Nanobody variants against fumarylpyruvate hydrolase

The target is fumarylpyruvate hydrolase: MTAYVLPPPAPASVPVEGETAVFPVRRILCVGRNYAAHRREMGGDDRDPPFFFAKPADAIVPPGGAVRYPPRTADLHHEIELVVALKGGGADVPVEQALDLVFGYAVGVDLTRRDLQNAAKEKGHPWDAAKGFDASAPISAISKRDGAPPQGRIALSVNGQLRQEGQVADMIWSVAEVIAEASKLWTLAPGDLIFTGTPEGVGPIVPGDLVEGEVEGVGQLHFTVSA

The starting nanobody, numbered sequentially along its chain, is: QLQLVESGGGLVQAGGSLRLSCTASGRTYRMGWFRQGPGKEREFVASIRVNIGVTYYADSVKGRFTISRDNAKNTLYLQMNSLKSEDTAVYYCAKAGGLSGLTDVYDPDGYVVWGKGTRVTVSS

In silico complex, binder last:
């Protein structure tokens, strides 16, 4: 019924393992400093809580999609993350009900223009250019799973060399806590993705690099950075 | 517990070809080939991430060697073409540990199950 003056964009979407239907991406929320070792790596205090930022939904790169080296950076970094996909929503969701909202989990990479992030930190500016750029959220297919995630290994390699390795069990905020905390700031809804933080070992990638990531019990991704 | 059995080694003239195979029992996510030449340390040759087919090669063998896997037969292959005398070595099949499969593909310490090796001799 609604007429649009421009063709409406196709919704961003992510494949679901074992399904022909795709997951529609509504919103991408991200958690910073959700692993103690990564927090220390970035110069943070052990007492600083995790925090949120966002990426646009169209930053998603599903399996097989192109990851071009973005403009205006000399310091593109990888960040391997467990991603939770929501089938439900709400505001002020009690932590005891948070996992009822889970559709499933995926493996993602929170690509970051680190030089732009550092400049923004220095000036107290927002991180949208550093975090929310085109193709900044490569993601695997979603593995459907009710409730809590597998608690095992999360890892990333570049050109066959292991760069990040950690345990999902080591997250400062659990998935339930992440959902509950996010719901205090936003009304969550079906189609929301939350990148739940990255372990230590973040670092640069360049054109030609082959990036592989995995979360035990969830899935795997890979992509090559093109020029 | 897990066993790796190599075969296909032998004597071959420079410029020739050989195909090594490695039969592995049990489920695996990443396998590789290493080699040890006379008086040398064991060195990386090639690796494959079995379920997605991502491959890595040592610079010395790129374009000449191809790693592949037949998942139905649980068999890893190394096709070696344009062989050089420098390729003379005992070739070892190796399997990474853990359920995830991500390791340092170049580092022998990232591999926990090893075959006994098959000898390749390249003559002039």

All structures and outcomes here are computed predictions, not laboratory measurements.

The first mutant, Y56->R/D104->S, ranks far worse than the starting nanobody, which serves as the baseline. Binder Y56 rests against target N159, G160 and L210 and hydrogen-bonds to E212, while binder D104 bonds to the backbone of target L162. The mutant cannot be placed reliably. Arginine may be a poor stand-in for the flat ring despite the nearby acid, but either substitution could be responsible.

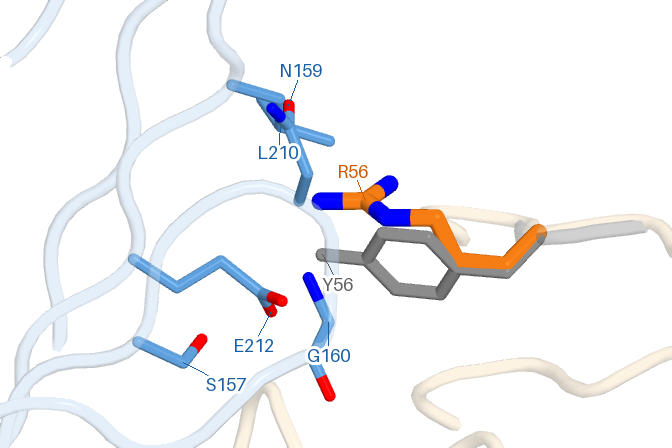
Y56->R is overlaid on the baseline pose, with the old side chain gray, the new one orange and target N159, G160, L210 and E212 blue. Here and below, any dashes link polar atoms that lie close in one sampled model; a bond that most other predictions lack is treated as absent in the text.

R49->L/Y56->K is expected to reduce affinity sharply. Binder R49 forms salt bridges with target E212 and E214 and a hydrogen bond with Q220. Leucine can make none of these, and lysine lacks tyrosine's broad face, which may be why no dependable binding mode emerges.

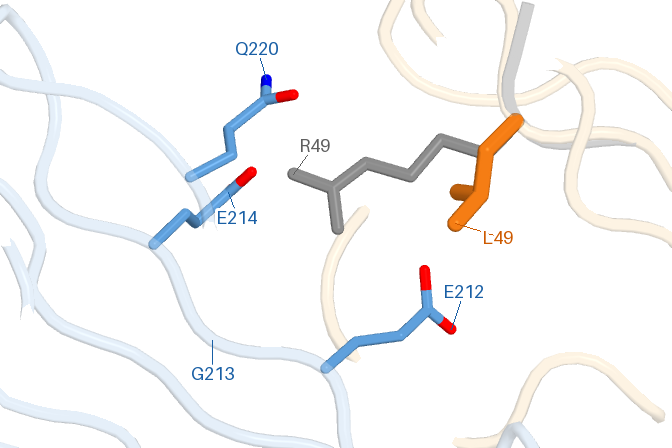
R49->L is overlaid on the baseline pose near target E212, E214 and Q220.

Y56->T/Y106->N is predicted to be very damaging. Binder Y106 lies against target G160 and Q161 and bonds to the N159 backbone, so both tyrosines engage the same turn. Shortening both plausibly loosens that hold, though the new geometry is uncertain.

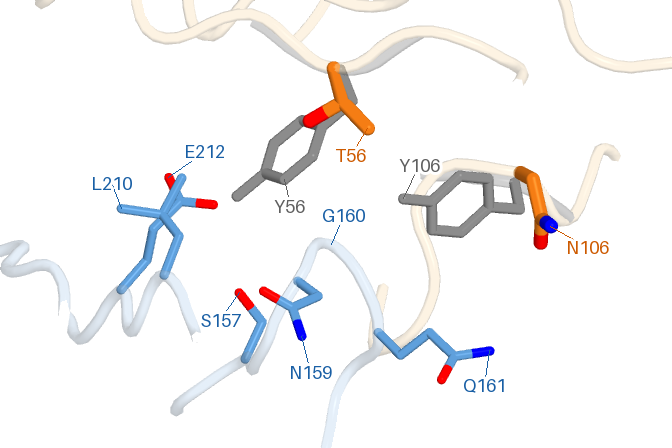
Y56->T/Y106->N is superimposed on the baseline pose beside target N159, G160, Q161 and E212.

With R30->N/Y56->V, the design ranks worse. Neutral asparagine cannot reproduce the salt bridge from binder R30 to target E212, and valine has no hydroxyl to offer that glutamate. Removing both partners is a possible cause, but the modelled complex is too doubtful to confirm it.

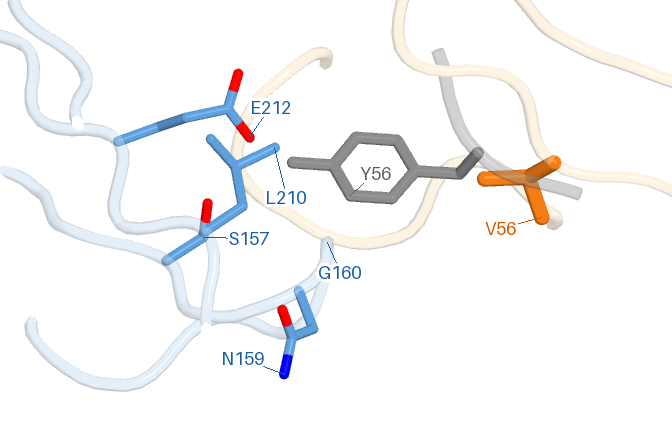
Y56->V is shown with target N159, G160, L210 and E212.

A large drop in affinity is predicted for R30->G/Y56->Q. Glycine removes the charge facing target E212, and glutamine, although able to hydrogen-bond, brings no ring to cover target L210. The mutant's own contacts cannot be read with confidence.

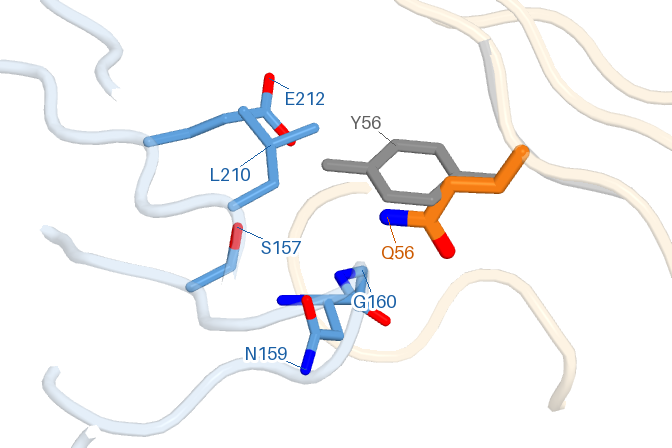
Y56->Q is laid onto the baseline pose near target G160, L210 and E212.

V105->H alone ranks worse. Binder V105 nestles against target G160, and their backbones share a hydrogen bond. With histidine the placement becomes uncertain, suggesting that a larger, more polar side chain fits poorly where the chains come so close.

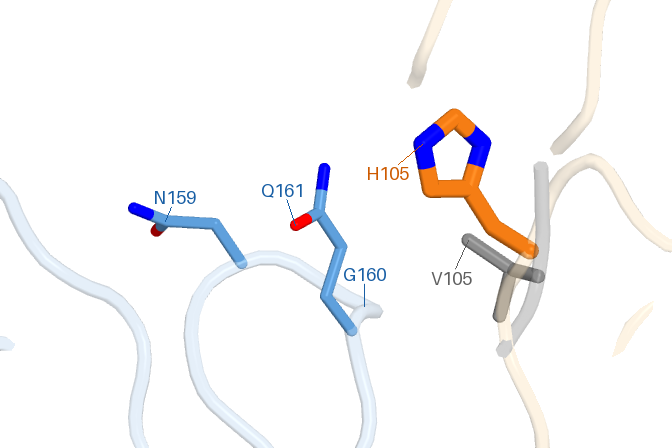
V105->H appears beside target N159, G160 and Q161.

D104->N/G110->S is expected to enhance affinity and becomes the baseline. Binder N104 keeps the bond to the target L162 backbone, position 110 makes no lasting target contact before or after, and binder N51 loses its bond to target Q220. These contacts do not explain the gain. Shedding a negative charge near an acidic surface might help, but neither substitution is tested alone.

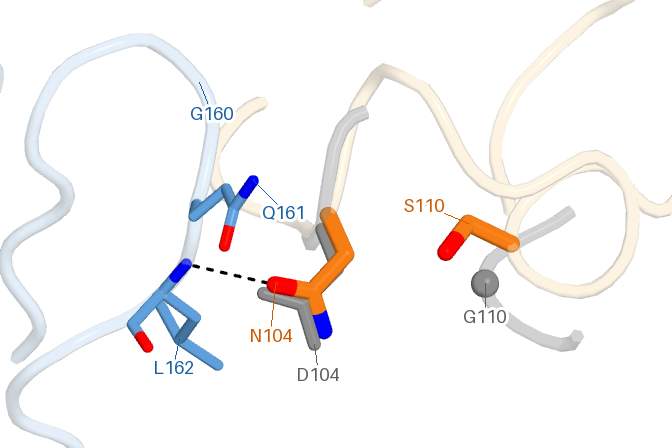
D104->N/G110->S is shown with target G160, Q161 and L162.

Y106->E is predicted to be tolerated, ranking about level with the baseline, and is not kept. The tyrosine's bond to target N159 and its contact with G160 disappear, and glutamate only grazes target Q161. The ring therefore seems dispensable.

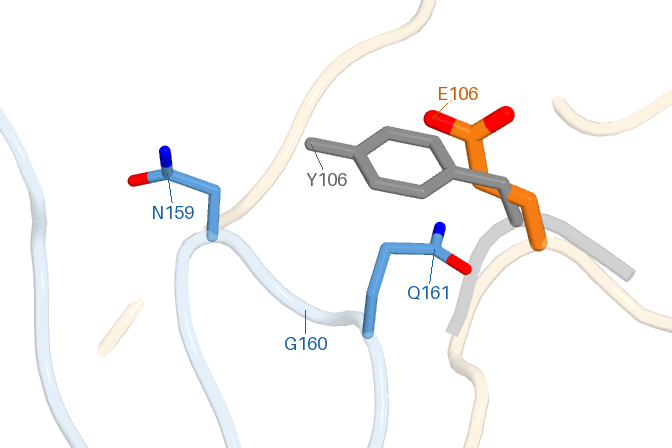
Y106->E sits next to target N159, G160 and Q161.

Y56->Q/V105->Y ranks far worse. In this baseline, binder Y56 bonds to both target E212 and the G160 backbone, and binder V105 also meets G160. Removing a ring at one position while adding one at the other may spoil the fit around that glycine, and the prediction settles on no clear arrangement.

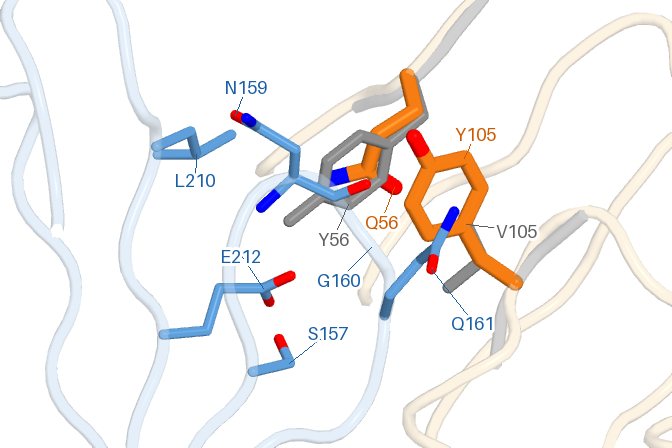
Y56->Q/V105->Y is overlaid on the baseline pose around target N159, G160, L210 and E212.

Y106->L leaves predicted affinity about unchanged, and the baseline stays. Leucine only brushes target N159, G160 and Q161, without the tyrosine's hydrogen bond. That both an acid and a hydrophobic residue are accepted points to a permissive position.

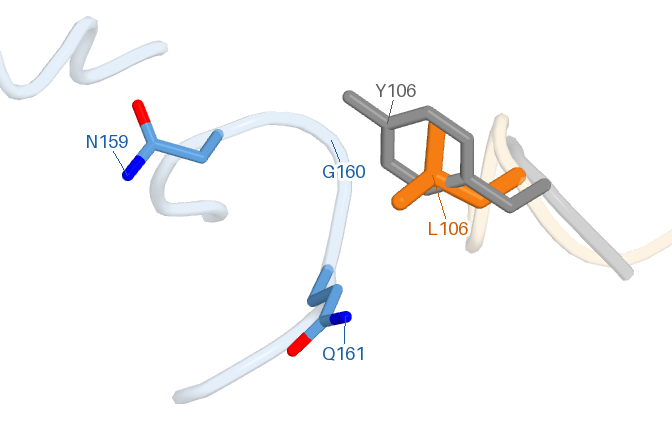
Y106->L is drawn with target N159, G160 and Q161.

L99->F/N104->F is predicted to be severely damaging. Binder L99 has just a glancing contact with target E216, whereas binder N104 bonds to the target L162 backbone. A phenylalanine side chain cannot supply that bond, and added bulk at either site could interfere. No trustworthy structure is available to tell these apart.

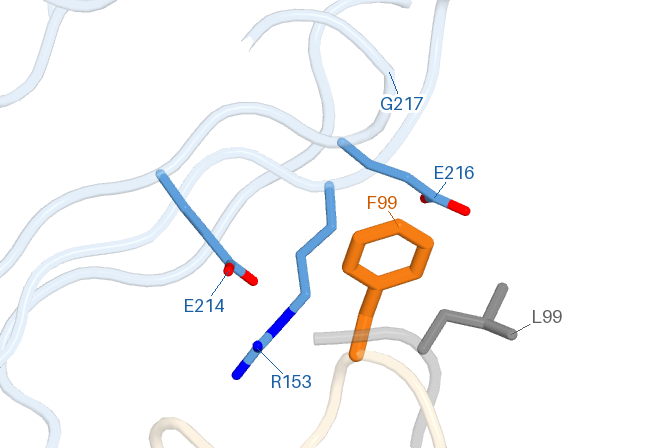
L99->F is superimposed on the baseline pose near target R153, E214 and E216.

V54->Y/Y106->F is expected to reduce affinity greatly. Binder V54 tucks against target L210, E212 and H222, while the mutant has no well-defined placement. Since position 106 accepts other residues, crowding by tyrosine at 54 is the likelier cause, though it is not isolated.

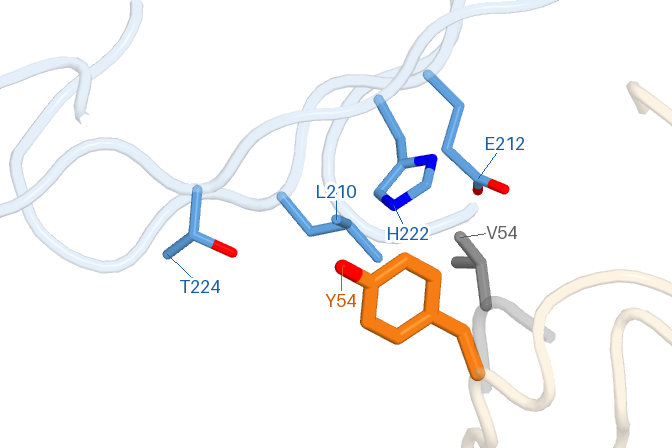
V54->Y is shown among target L210, E212 and H222.

R49->L/V54->G ranks far worse as well. Leucine cannot pair with target E212 and E214 as arginine does, and glycine leaves no side chain to meet target L210 and H222. The complex is poorly determined, perhaps because polar and nonpolar support vanish together.

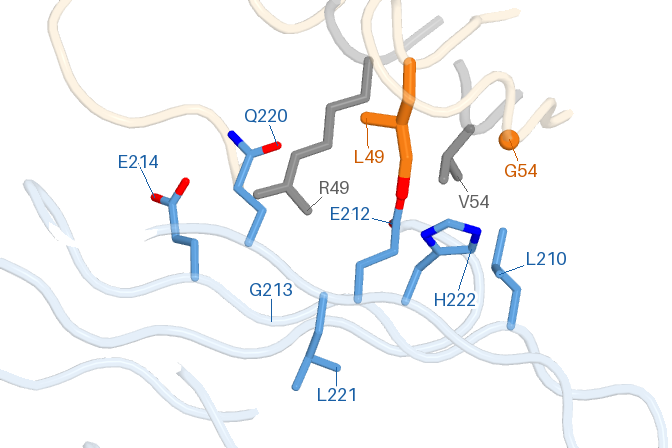
R49->L/V54->G appears with target L210, E212, E214 and H222.

I52->Q/Y106->N ranks better, and both substitutions are carried forward. Binder residue 52 shifts its contact from target H222 to Q220, and binder N106 trades the tyrosine's contacts for a hydrogen bond to target Q161. Amides may suit these polar neighbours, although the credit cannot be divided. The result also suggests that the earlier Y56->T/Y106->N mutant suffers mainly at position 56.

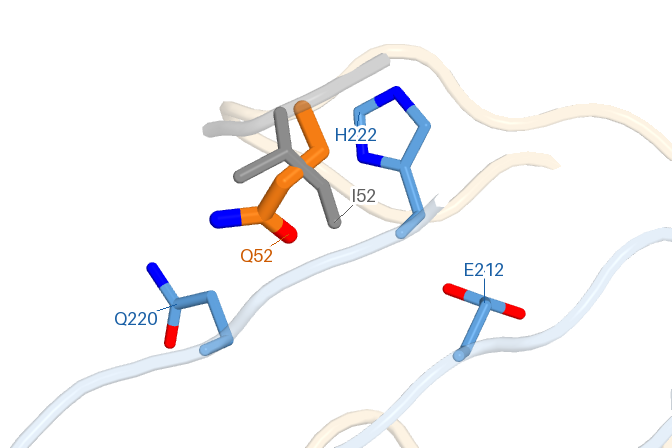
I52->Q is drawn near target E212, Q220 and H222.

T103->V is predicted to be advantageous and joins the baseline. Threonine lightly touches target G160, Q161 and L162, and valine is similarly marginal against G160 and L162, so the contacts give no clear reason. Exchanging a hydroxyl for a methyl may suit the nearby leucine or steady the binder loop.

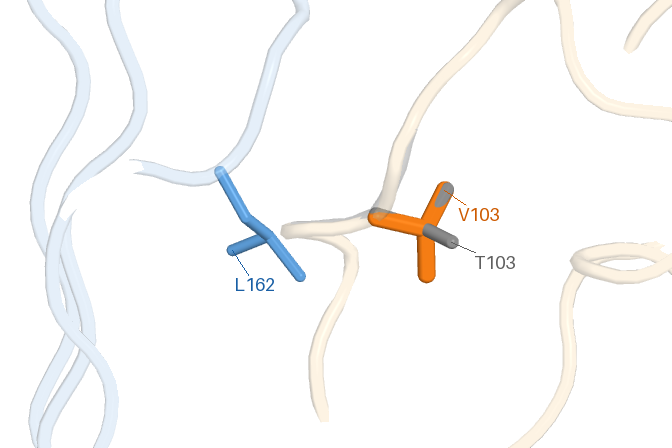
T103->V is shown beside target L162.

R49->N/S100->H is expected to enhance affinity, making this mutant the baseline. Binder N49 replaces the salt bridges with hydrogen bonds to target E212 and Q220. Binder H100 still leans on target R153 but lacks serine's bonds to R153 and E214, while binder G101 gains a backbone bond to target E214. A positive charge at 49 thus appears unnecessary here, possibly because asparagine, unlike leucine, still offers polar partners.

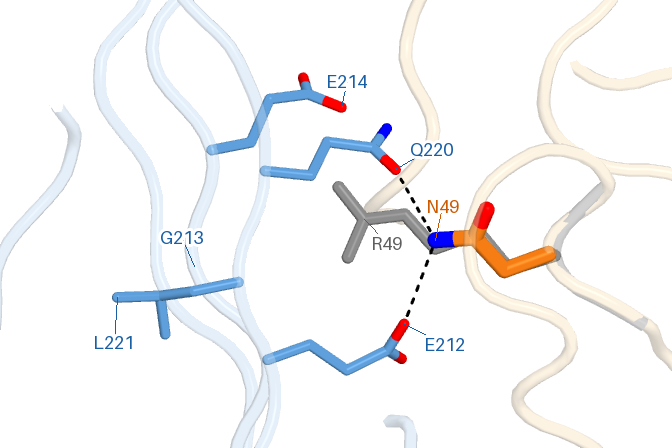
R49->N is shown with target E212, E214 and Q220.

H100->S/N104->S ranks far worse and is dropped. Binder S100 regains its bonds to target R153 and E214, and binder S104 keeps the bond to target L162, but binder L102 loses touch with target S157. The contacts hardly account for so large a fall. The loop may be seated less well, and extra hydrogen bonds evidently do not guarantee a better rank.

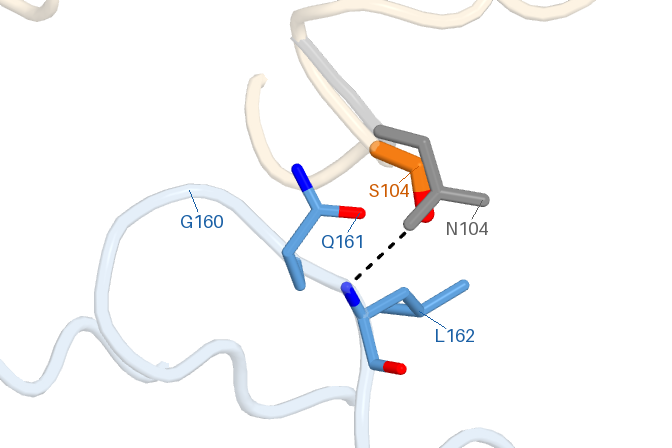
N104->S appears next to target G160, Q161 and L162.

The best design overall carries R49->N/I52->Q/S100->H/T103->V/D104->N/Y106->N/G110->S. It ranks far better than the start, and its interface is predicted with confidence.

Its sequence is: QLQLVESGGGLVQAGGSLRLSCTASGRTYRMGWFRQGPGKEREFVASINVNQGVTYYADSVKGRFTISRDNAKNTLYLQMNSLKSEDTAVYYCAKAGGLHGLVNVNDPDSYVVWGKGTRVTVSS

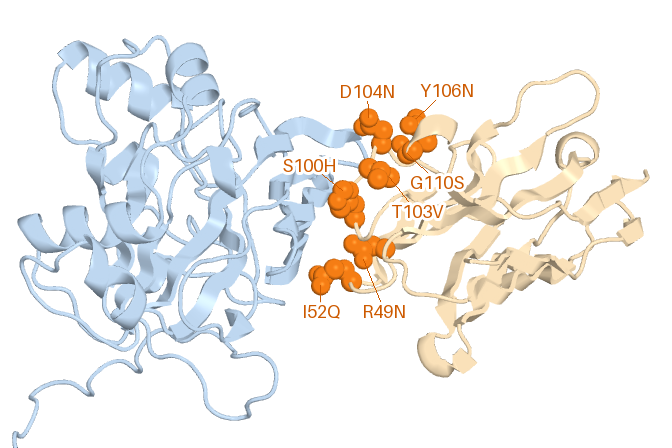
The whole final complex shows the target in pale blue, the binder in pale orange and side chains that differ from the start as orange spheres.

The predictions favor a binder that covers the target strands around E212 and grips the N159–G160 turn. On the binder, this means a tyrosine at 56 for both ring contact and hydrogen bonding, compact valines at 54 and 105, and R30 paired with target E212. Every mutant lacking Y56 ranks lower, although each carries a second substitution. Binder G101 and L102 are never varied, but in the model they supply backbone bonds to target E214 and R153, with the leucine spread across the strands.

Around this core, the favored binder has amides at 49, 52 and 104 and histidine at 100, all supported only in combinations, plus valine at 103, which helps on its own. Position 106 accepts varied side chains. The predictions argue against extra bulk at 105 and, less directly, against large rings at 54, 99 or 104, glycine at 54, serine at 104 and leucine at 49. They also give no support to trading Y56 for a positive charge merely because the target is acidic nearby.